Mutating a nanobody against a bacterial dehydratase

The target was 4a-hydroxytetrahydrobiopterin dehydratase from Betaproteobacteria: MAEFSGEWSVQKRPPRLARRYEFASYGATRGFLDDLAALSEQLGCYPDLNFARTHVNVSLGMNGEEPGTMERDFAMAADAIATRHAS

The starting binder was a 125-residue nanobody: QVQLQESGGGLVQAGGSLRLSCAASGRTSFIFATGWFRQAPGKEREFVATINLRDGITYYTDSVKGRFTISRDNAKNTVYLQMNSLKPDDTAVYYCAAAPLFTDKVRRESAYDYWGQGTQVTVSS

The predicted pose of the binder on its target:
């Protein structure tokens, strides 16, 4: 369970895995969004996104009450990518 | 959490060979790129080679083409750099790096999120 940030929340009805990311600038937010798009195409996993100048809300549907392999992989990758843009 | 550990460095005479290993541990199923960079004393760290862990596509910096081969062993979660025809100019600390994305930017160190601690390669004349 320490595979991705504890800031991801597991929701039950409907079952979703969600996290909010905040960035210091529009440029960092834009860079993160570009990398998420590439990640989605690479994994075949397409979250719902809601964002503004300096934040991104990411939400993944789950088929069960716990994240599966794809959701876990996406979450871990997204966390790593976000860290890359944090400065 | 992904941890990378390099091994296989050492001292070798010019013309010799070494094989570097990069063993990955932790949850590695989301890693798509593993590459090698090197840093000689007083120089910037530079790209050497990278491999797409899904489809096996590789890229090399020009100075190592034909001499170095990057490869993978899925069963061991390990990536190798076979270095042949070594030259004194190949002397450096070699770093393994990994990333969840394989894009046209994989030659840049900024494309990699996980790094090993490095292994010294010294090529004497």
């Amino acid at each position: 369970m320490a595979e991705f940030s504890g800031e991801w929340s597991v929701q039950k009805r409907p079952p979703r895995l969600a996290r909010r990311y905040e960035f210091a600038s529009y440029g960092a937010t834009r860079g993160f969004l570009d990398d998420l798009a590439a990640l989605s195409e690479q994994l075949g996993c397409y979250p719902d996104l809601n964002f503004a100048r300096t934040h991104v809300n990411v939400s993944l549907g789950m088929n069960g009450e716990e994240p599966g392999t794809m959701e876990r992989d996406f979450a871990m990758a997204a966390d790593a990518i976000a860290t890359r843009h944090a400065s | 959490q992904v941890q990378l550990q390099e091994s296989g460095g050492g001292l070798v005479q010019a013309g010799g060979s070494l094989r570097l290993s990069c063993a990955a541990s932790g949850r590695t199923s989301f890693i798509f790129a593993t590459g090698w960079f090197r840093q000689a004393p007083g120089k910037e760290r530079e790209f050497v080679a990278t491999i797409n862990l899904r489809d096996g596509i590789t890229y090399y910096t020009d100075s190592v083409k034909g001499r170095f081969t990057i490869s993978r062993d899925n069963a061991k979660n390990t990536v190798y750099l076979q270095m042949n025809s070594l030259k004194p100019d190949d002397t450096a600390v070699y770093y393994c790096a990994a990333a969840p994305l394989f894009t046209d930017k994989v030659r840049r160190e900024s494309a990699y999120d996980y790094w090993g601690q490095g292994t010294q390669v010294t090529v004497s004349s």

The site was mostly helical. The nanobody's CDR1 loop lay against the target's Asp73, Met76 and Ala77, while CDR3 covered target residues Asp35 to Gln42 and Ala77 to Arg84. Numbering runs sequentially along each chain, with no antibody scheme. Nothing was measured in a lab: structures and outcomes alike were computed. Each round mutated the baseline, meaning the best nanobody so far.

The first round tried F30G+Y114I. Predicted affinity fell far below that of the starting baseline, and no reliable pose emerged. Phe30 had rested on the target's Asp73, Met76 and Ala77, and Tyr114 on its Ala80. Removing two aromatic rings probably cost too much packing, though their shares could not be separated.

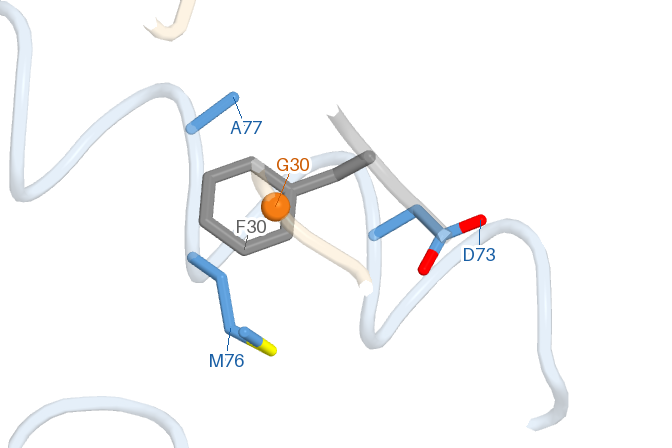
F30G beside target residues Asp73, Met76 and Ala77, with the old side chain gray, the new one orange and the target blue. Here and below, any dashes link polar atoms that lie close in one sampled model; only those that persist from model to model count as bonds in the text.

Once R27Y+F102Y was made, the binder was expected to grip about as tightly as the baseline. Tyr27 traded arginine's salt bridge with the target's Asp73 for a hydrogen bond and still touched its Glu3 and Met76. Position 102 bonded to the target's Gln42 through the backbone, which tyrosine offered equally well.

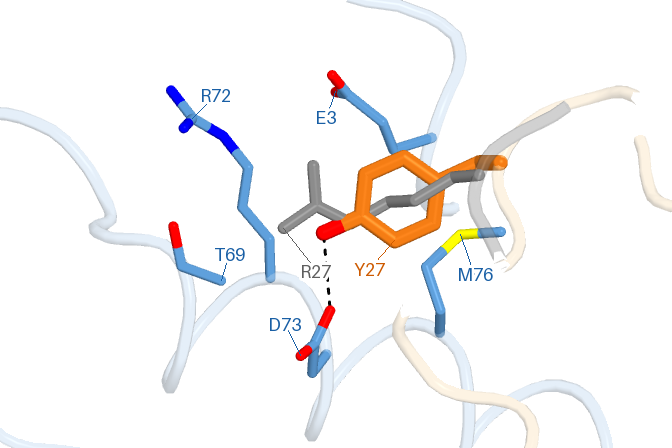
R27Y with target residues Glu3, Thr69, Arg72, Asp73 and Met76.

The P100G+L101G variant was predicted to bind far worse, and could not be placed with confidence. Pro100 had covered the target's Ala77 and Ile81, and Leu101 its Asp35, Ala38, Leu39 and Ile81. Two glycines would strip away that largely nonpolar contact and probably loosen the loop.

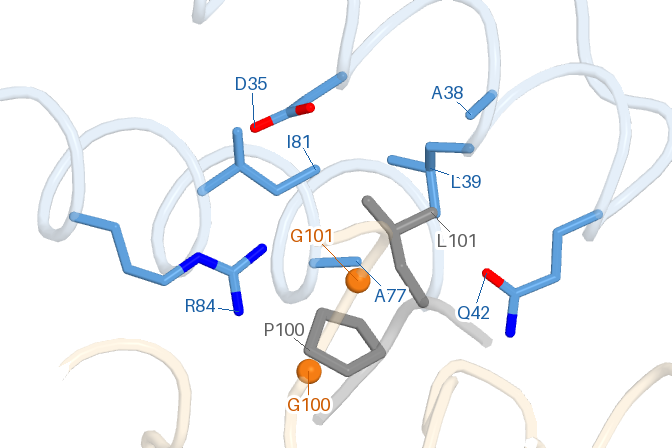
P100G+L101G with target residues Asp35, Ala38, Leu39, Gln42, Ala77, Ile81 and Arg84.

Predicted affinity after P100H stood below the baseline's. Histidine kept the backbone hydrogen bond to the target's Gln42 but lost Ile81. CDR1 changed too: Ser29 let go of the target's Asp73, and Phe30 left Met76 and Ala77 for Leu43. The larger, polar ring seemed to unsettle both loops.

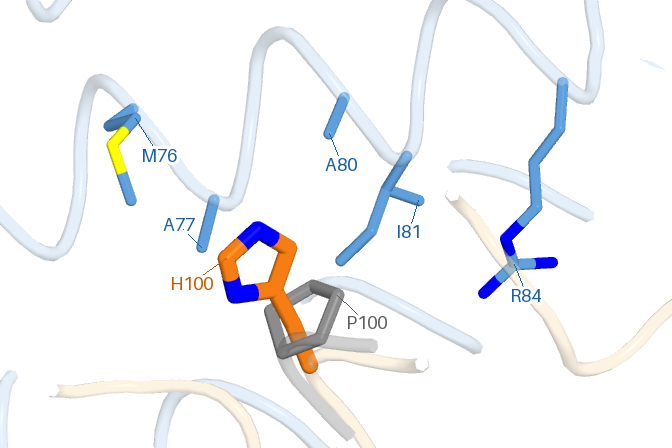
P100H with target residues Met76, Ala77, Ala80, Ile81 and Arg84.

Next came S29V, which sharply lowered predicted affinity and left no dependable pose. Ser29 had hydrogen-bonded to the target's Asp73. Valine has no hydroxyl, and its branched hydrocarbon probably made a poor neighbor for that carboxylate.

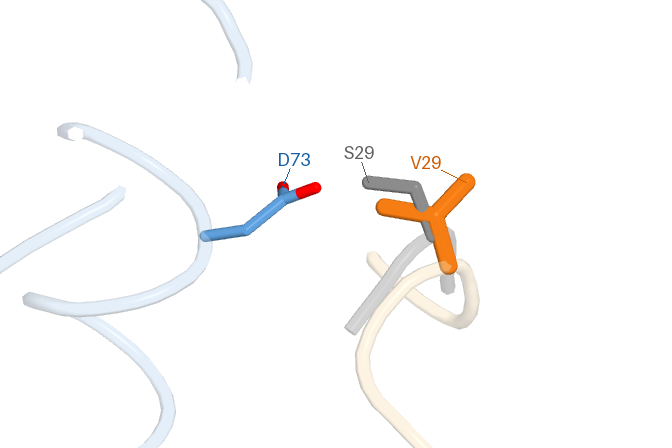
S29V beside the target's Asp73.

With T103D, the binder was expected to hold on more tightly, and this became the baseline. Thr103 had only grazed the target's Ala38. Asp103 sat near the target's Asp35, normally an unfavorable pairing, but the binder's Lys105 gained a salt bridge to Asp35, and its Asp113 packed against the target's Arg84. The benefit may therefore have been indirect.

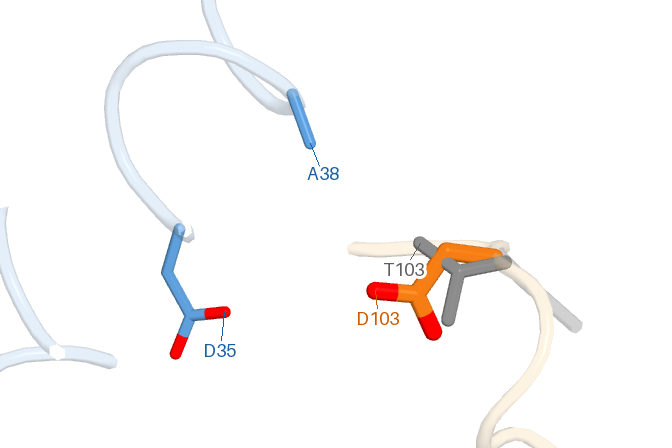
T103D with target residues Asp35 and Ala38.

The R27Q+D103S variant was judged equivalent in predicted binding, so the baseline stayed. Gln27 gave up salt bridges to the target's Glu3 and Asp73 while still touching Glu3 and Met76. Ser103 made no lasting contact but removed the like-charge pairing with the target's Asp35. Either neither charge mattered much, or the effects cancelled.

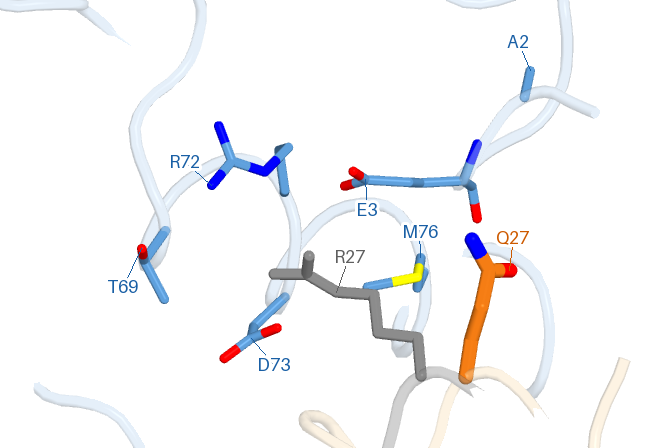
R27Q with target residues Ala2, Glu3, Thr69, Arg72, Asp73 and Met76.

Computed affinity after L101I was level with the baseline's, and the mutation was not kept. Isoleucine still met the target's Asp35 and Ala38, and touched Ile81 in place of Leu39. This patch apparently accepted either shape of a medium-sized aliphatic side chain.

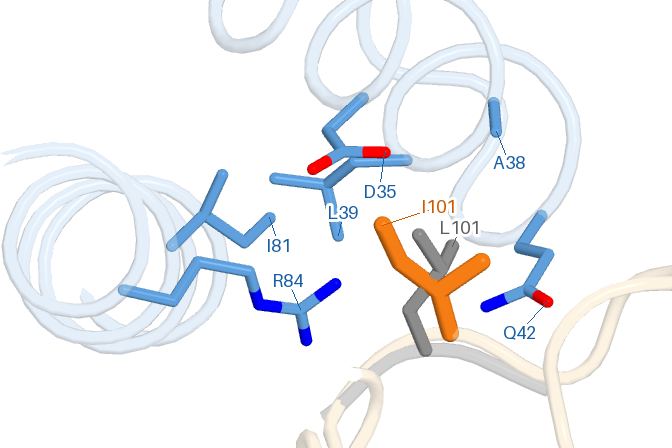
L101I with target residues Asp35, Ala38, Leu39, Gln42, Ile81 and Arg84.

The following round brought F30Y+A111G. Predicted affinity rose, and both mutations were carried forward. Tyr30 covered the same target residues as phenylalanine, Asp73, Met76 and Ala77, and Gly111 kept the backbone hydrogen bond to the target's Arg84. The only addition placed the binder's Lys105 near that like-charged arginine, so the contacts did not explain the gain.

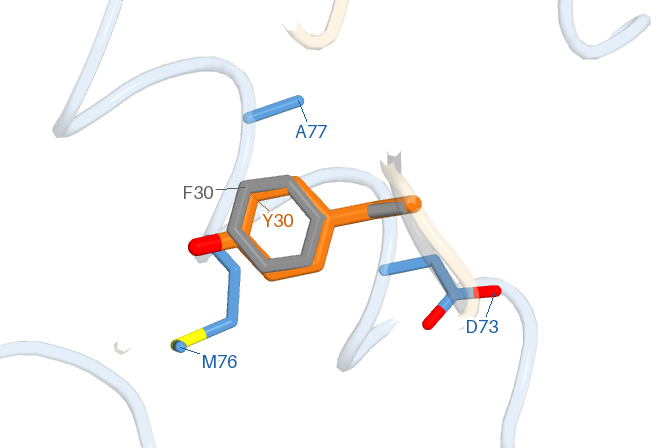
F30Y with target residues Asp73, Met76 and Ala77.

Once L101Y+D113E was in place, the expected grip was far looser, with no trustworthy pose. Leu101 had fitted against the target's Ala38, Leu39 and Ile81, and Asp113 had formed a salt bridge with its Arg84. Tyrosine may have been too bulky, or glutamate too long despite keeping the charge.

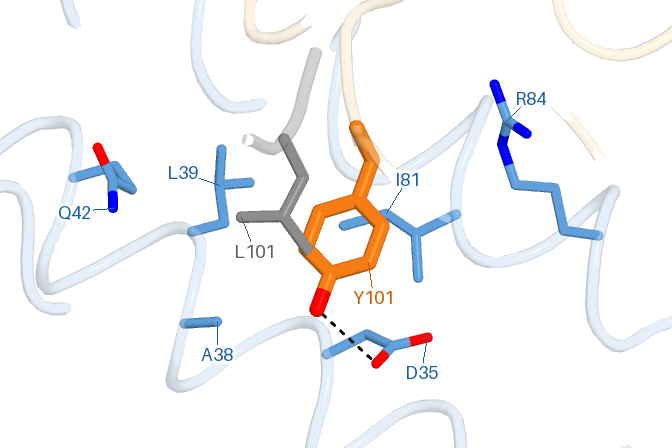
L101Y with target residues Asp35, Ala38, Leu39, Gln42, Ile81 and Arg84.

The P100D variant came out far worse in predicted binding, again without a credible pose. Proline had lain on the target's Ala77 and Ile81. Aspartate would press a charge against those nonpolar side chains, probably shedding water for little in return.

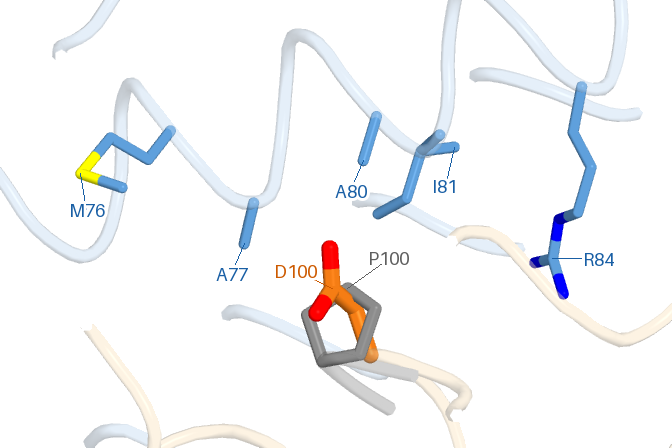
P100D with target residues Met76, Ala77, Ala80, Ile81 and Arg84.

Modelled affinity after A99I+K105Y stood far below the baseline's, and the binder's placement was uncertain. Ala99 had just brushed the target's Arg84, while Lys105 had supplied the salt bridge to its Asp35. Losing that bridge, crowding the loop with isoleucine, or both could have been responsible.

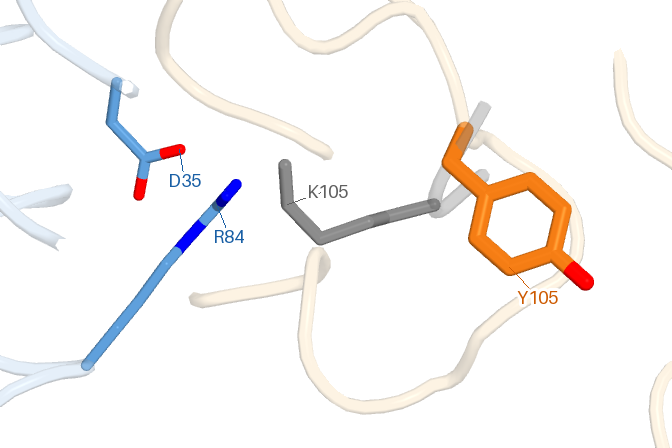
K105Y, laid onto the earlier design's pose, with target residues Asp35 and Arg84.

Then came A99G+P100V, which raised predicted affinity and became the baseline. Val100 kept proline's contacts with the target's Gln42, Ala77 and Ile81 and added Ala80, although the binder's Tyr114 lost that alanine and some other packing slipped. Gly99 still only skimmed the target's Arg84. Compact valine plausibly filled the nonpolar patch better, but glycine may have helped the loop settle.

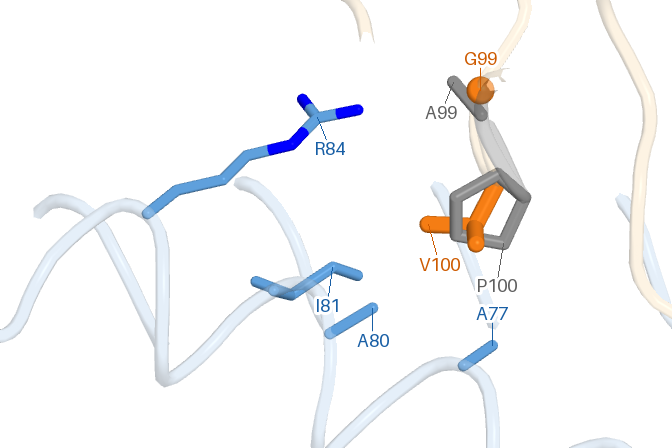
A99G+P100V with target residues Ala77, Ala80, Ile81 and Arg84.

With S29Y+Y30H, the binder was expected to grip more loosely. Tyr29 lost serine's hydrogen bond to the target's Asp73 and made only glancing contact with it and Thr69. His30 kept tyrosine's partners with a smaller, more polar ring. The missing bond was a plausible cause, though histidine could have contributed.

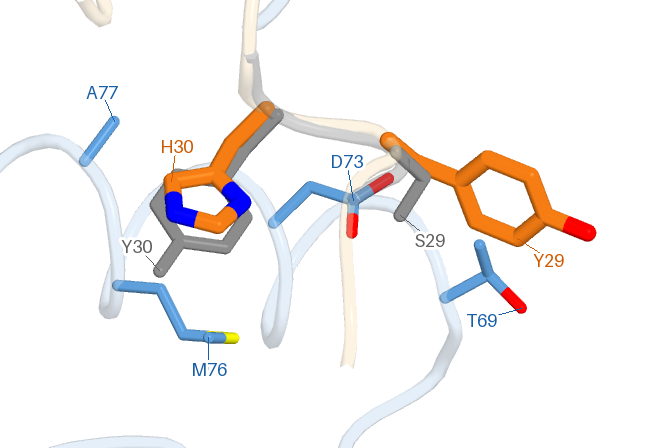
S29Y+Y30H with target residues Thr69, Asp73, Met76 and Ala77.

The S29R+F32Y variant was judged a weaker binder in the prediction. Arg29 formed a salt bridge with the target's Asp73, but the binder's Arg27 lost a hydrogen bond to the backbone of the target's Thr69. Tyr32 lay on the target's Gln42 and Leu43 as phenylalanine had. A complementary charge was not enough, perhaps because arginine crowded a spot sized for serine.

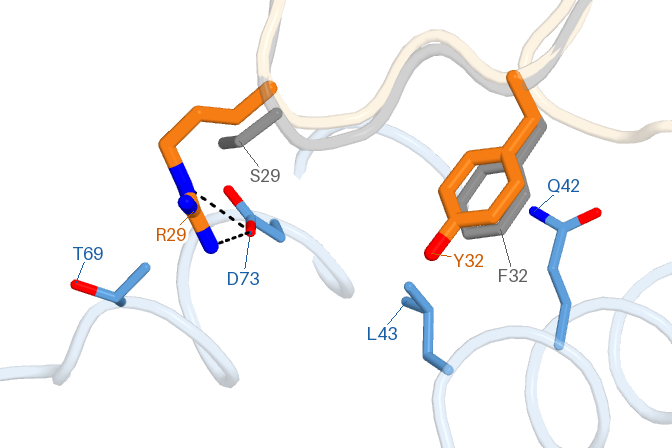
S29R+F32Y with target residues Gln42, Leu43, Thr69 and Asp73.

Predicted affinity after Y30D+R54N fell far below the baseline's. Asp30 lost the target's Met76 and Ala77 and put a negative charge beside its Asp73, while the binder's Arg27 came away from the target's Thr69 and Arg72. In CDR2, Asn54 lost arginine's faint contact with the target's Leu43. Repulsion and lost packing at position 30 seemed the likelier cause, though this was not isolated.

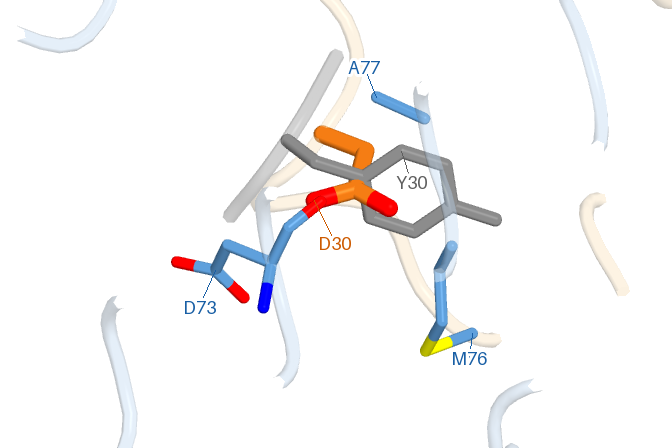
Y30D with target residues Asp73, Met76 and Ala77.

Once V100L+S110L was made, the modelled grip was much looser. Leu100 reached the target's Ala77 and Ala80 but missed Ile81, as histidine had, and the binder's Asp113 left Ala80. Leu110, like serine, scarcely met the target's Arg84. Leucine may have been too long for position 100, although the second mutation could share the cost.

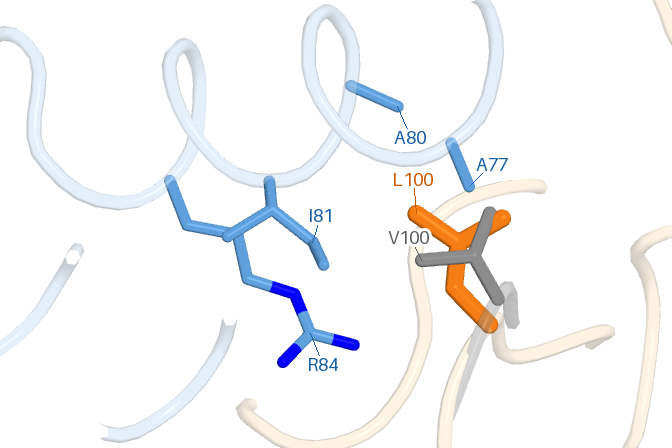
V100L with target residues Ala77, Ala80, Ile81 and Arg84.

The Y30F+D113N variant was predicted to bind far worse. Phe30 retained tyrosine's contacts. Asn113 exchanged the salt bridge with the target's Arg84 for a hydrogen bond to the backbone of its Ala80, and the binder's Ser110 replaced Gly111 in bonding to Arg84. The lost charge pair was a likely cause, but the missing tyrosine hydroxyl could also have mattered.

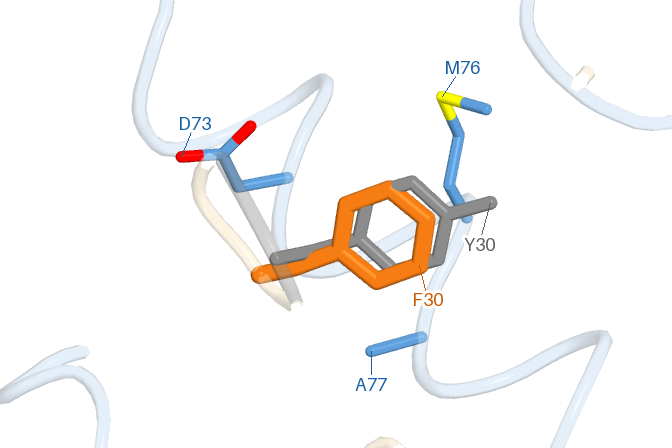
Y30F with target residues Asp73, Met76 and Ala77.

The best design carried F30Y+A99G+P100V+T103D+A111G, with a confidently modelled interface and predicted binding far better than the start's: QVQLQESGGGLVQAGGSLRLSCAASGRTSYIFATGWFRQAPGKEREFVATINLRDGITYYTDSVKGRFTISRDNAKNTVYLQMNSLKPDDTAVYYCAAGVLFDDKVRRESGYDYWGQGTQVTVSS

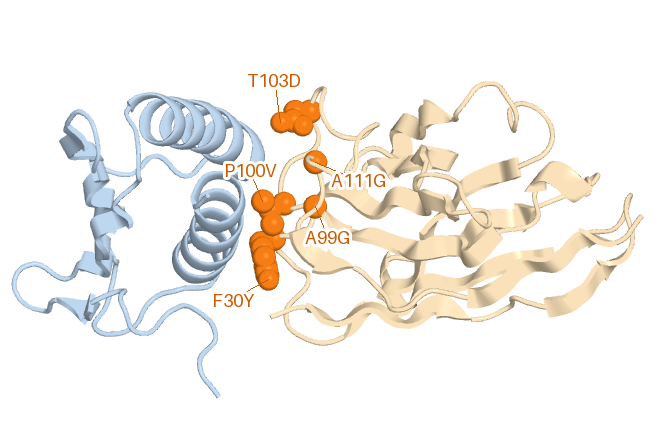
The final complex, with the target pale blue, the binder pale orange and side chains that differ from the start as orange spheres.

The predictions favored a nonpolar center in CDR3. Binder position 100 did best with a compact side chain, valine or proline, over the target's Ala77 and Ile81, while 101 accepted leucine or isoleucine near the target's Ala38. The backbone at 100 and 102 bonded to the target's Gln42. In CDR1, the preference was for a small hydrogen-bonding serine at 29, facing the target's Asp73, and tyrosine or phenylalanine at 30, over its Met76 and Ala77.

Around that center, the favored designs paired Lys105 with the target's Asp35 and Asp113 with its Arg84, though neither binder residue was mutated alone. Positions 27 and 102 looked tolerant, and the glycines at 99 and 111 helped only as parts of pairs, if at all. The predictions argued most clearly against aspartate or histidine at 100 and valine at 29. Paired mutations also counted against bulk at 29, 100 or 101, an acid at 30, and glycine at 30, 100 or 101.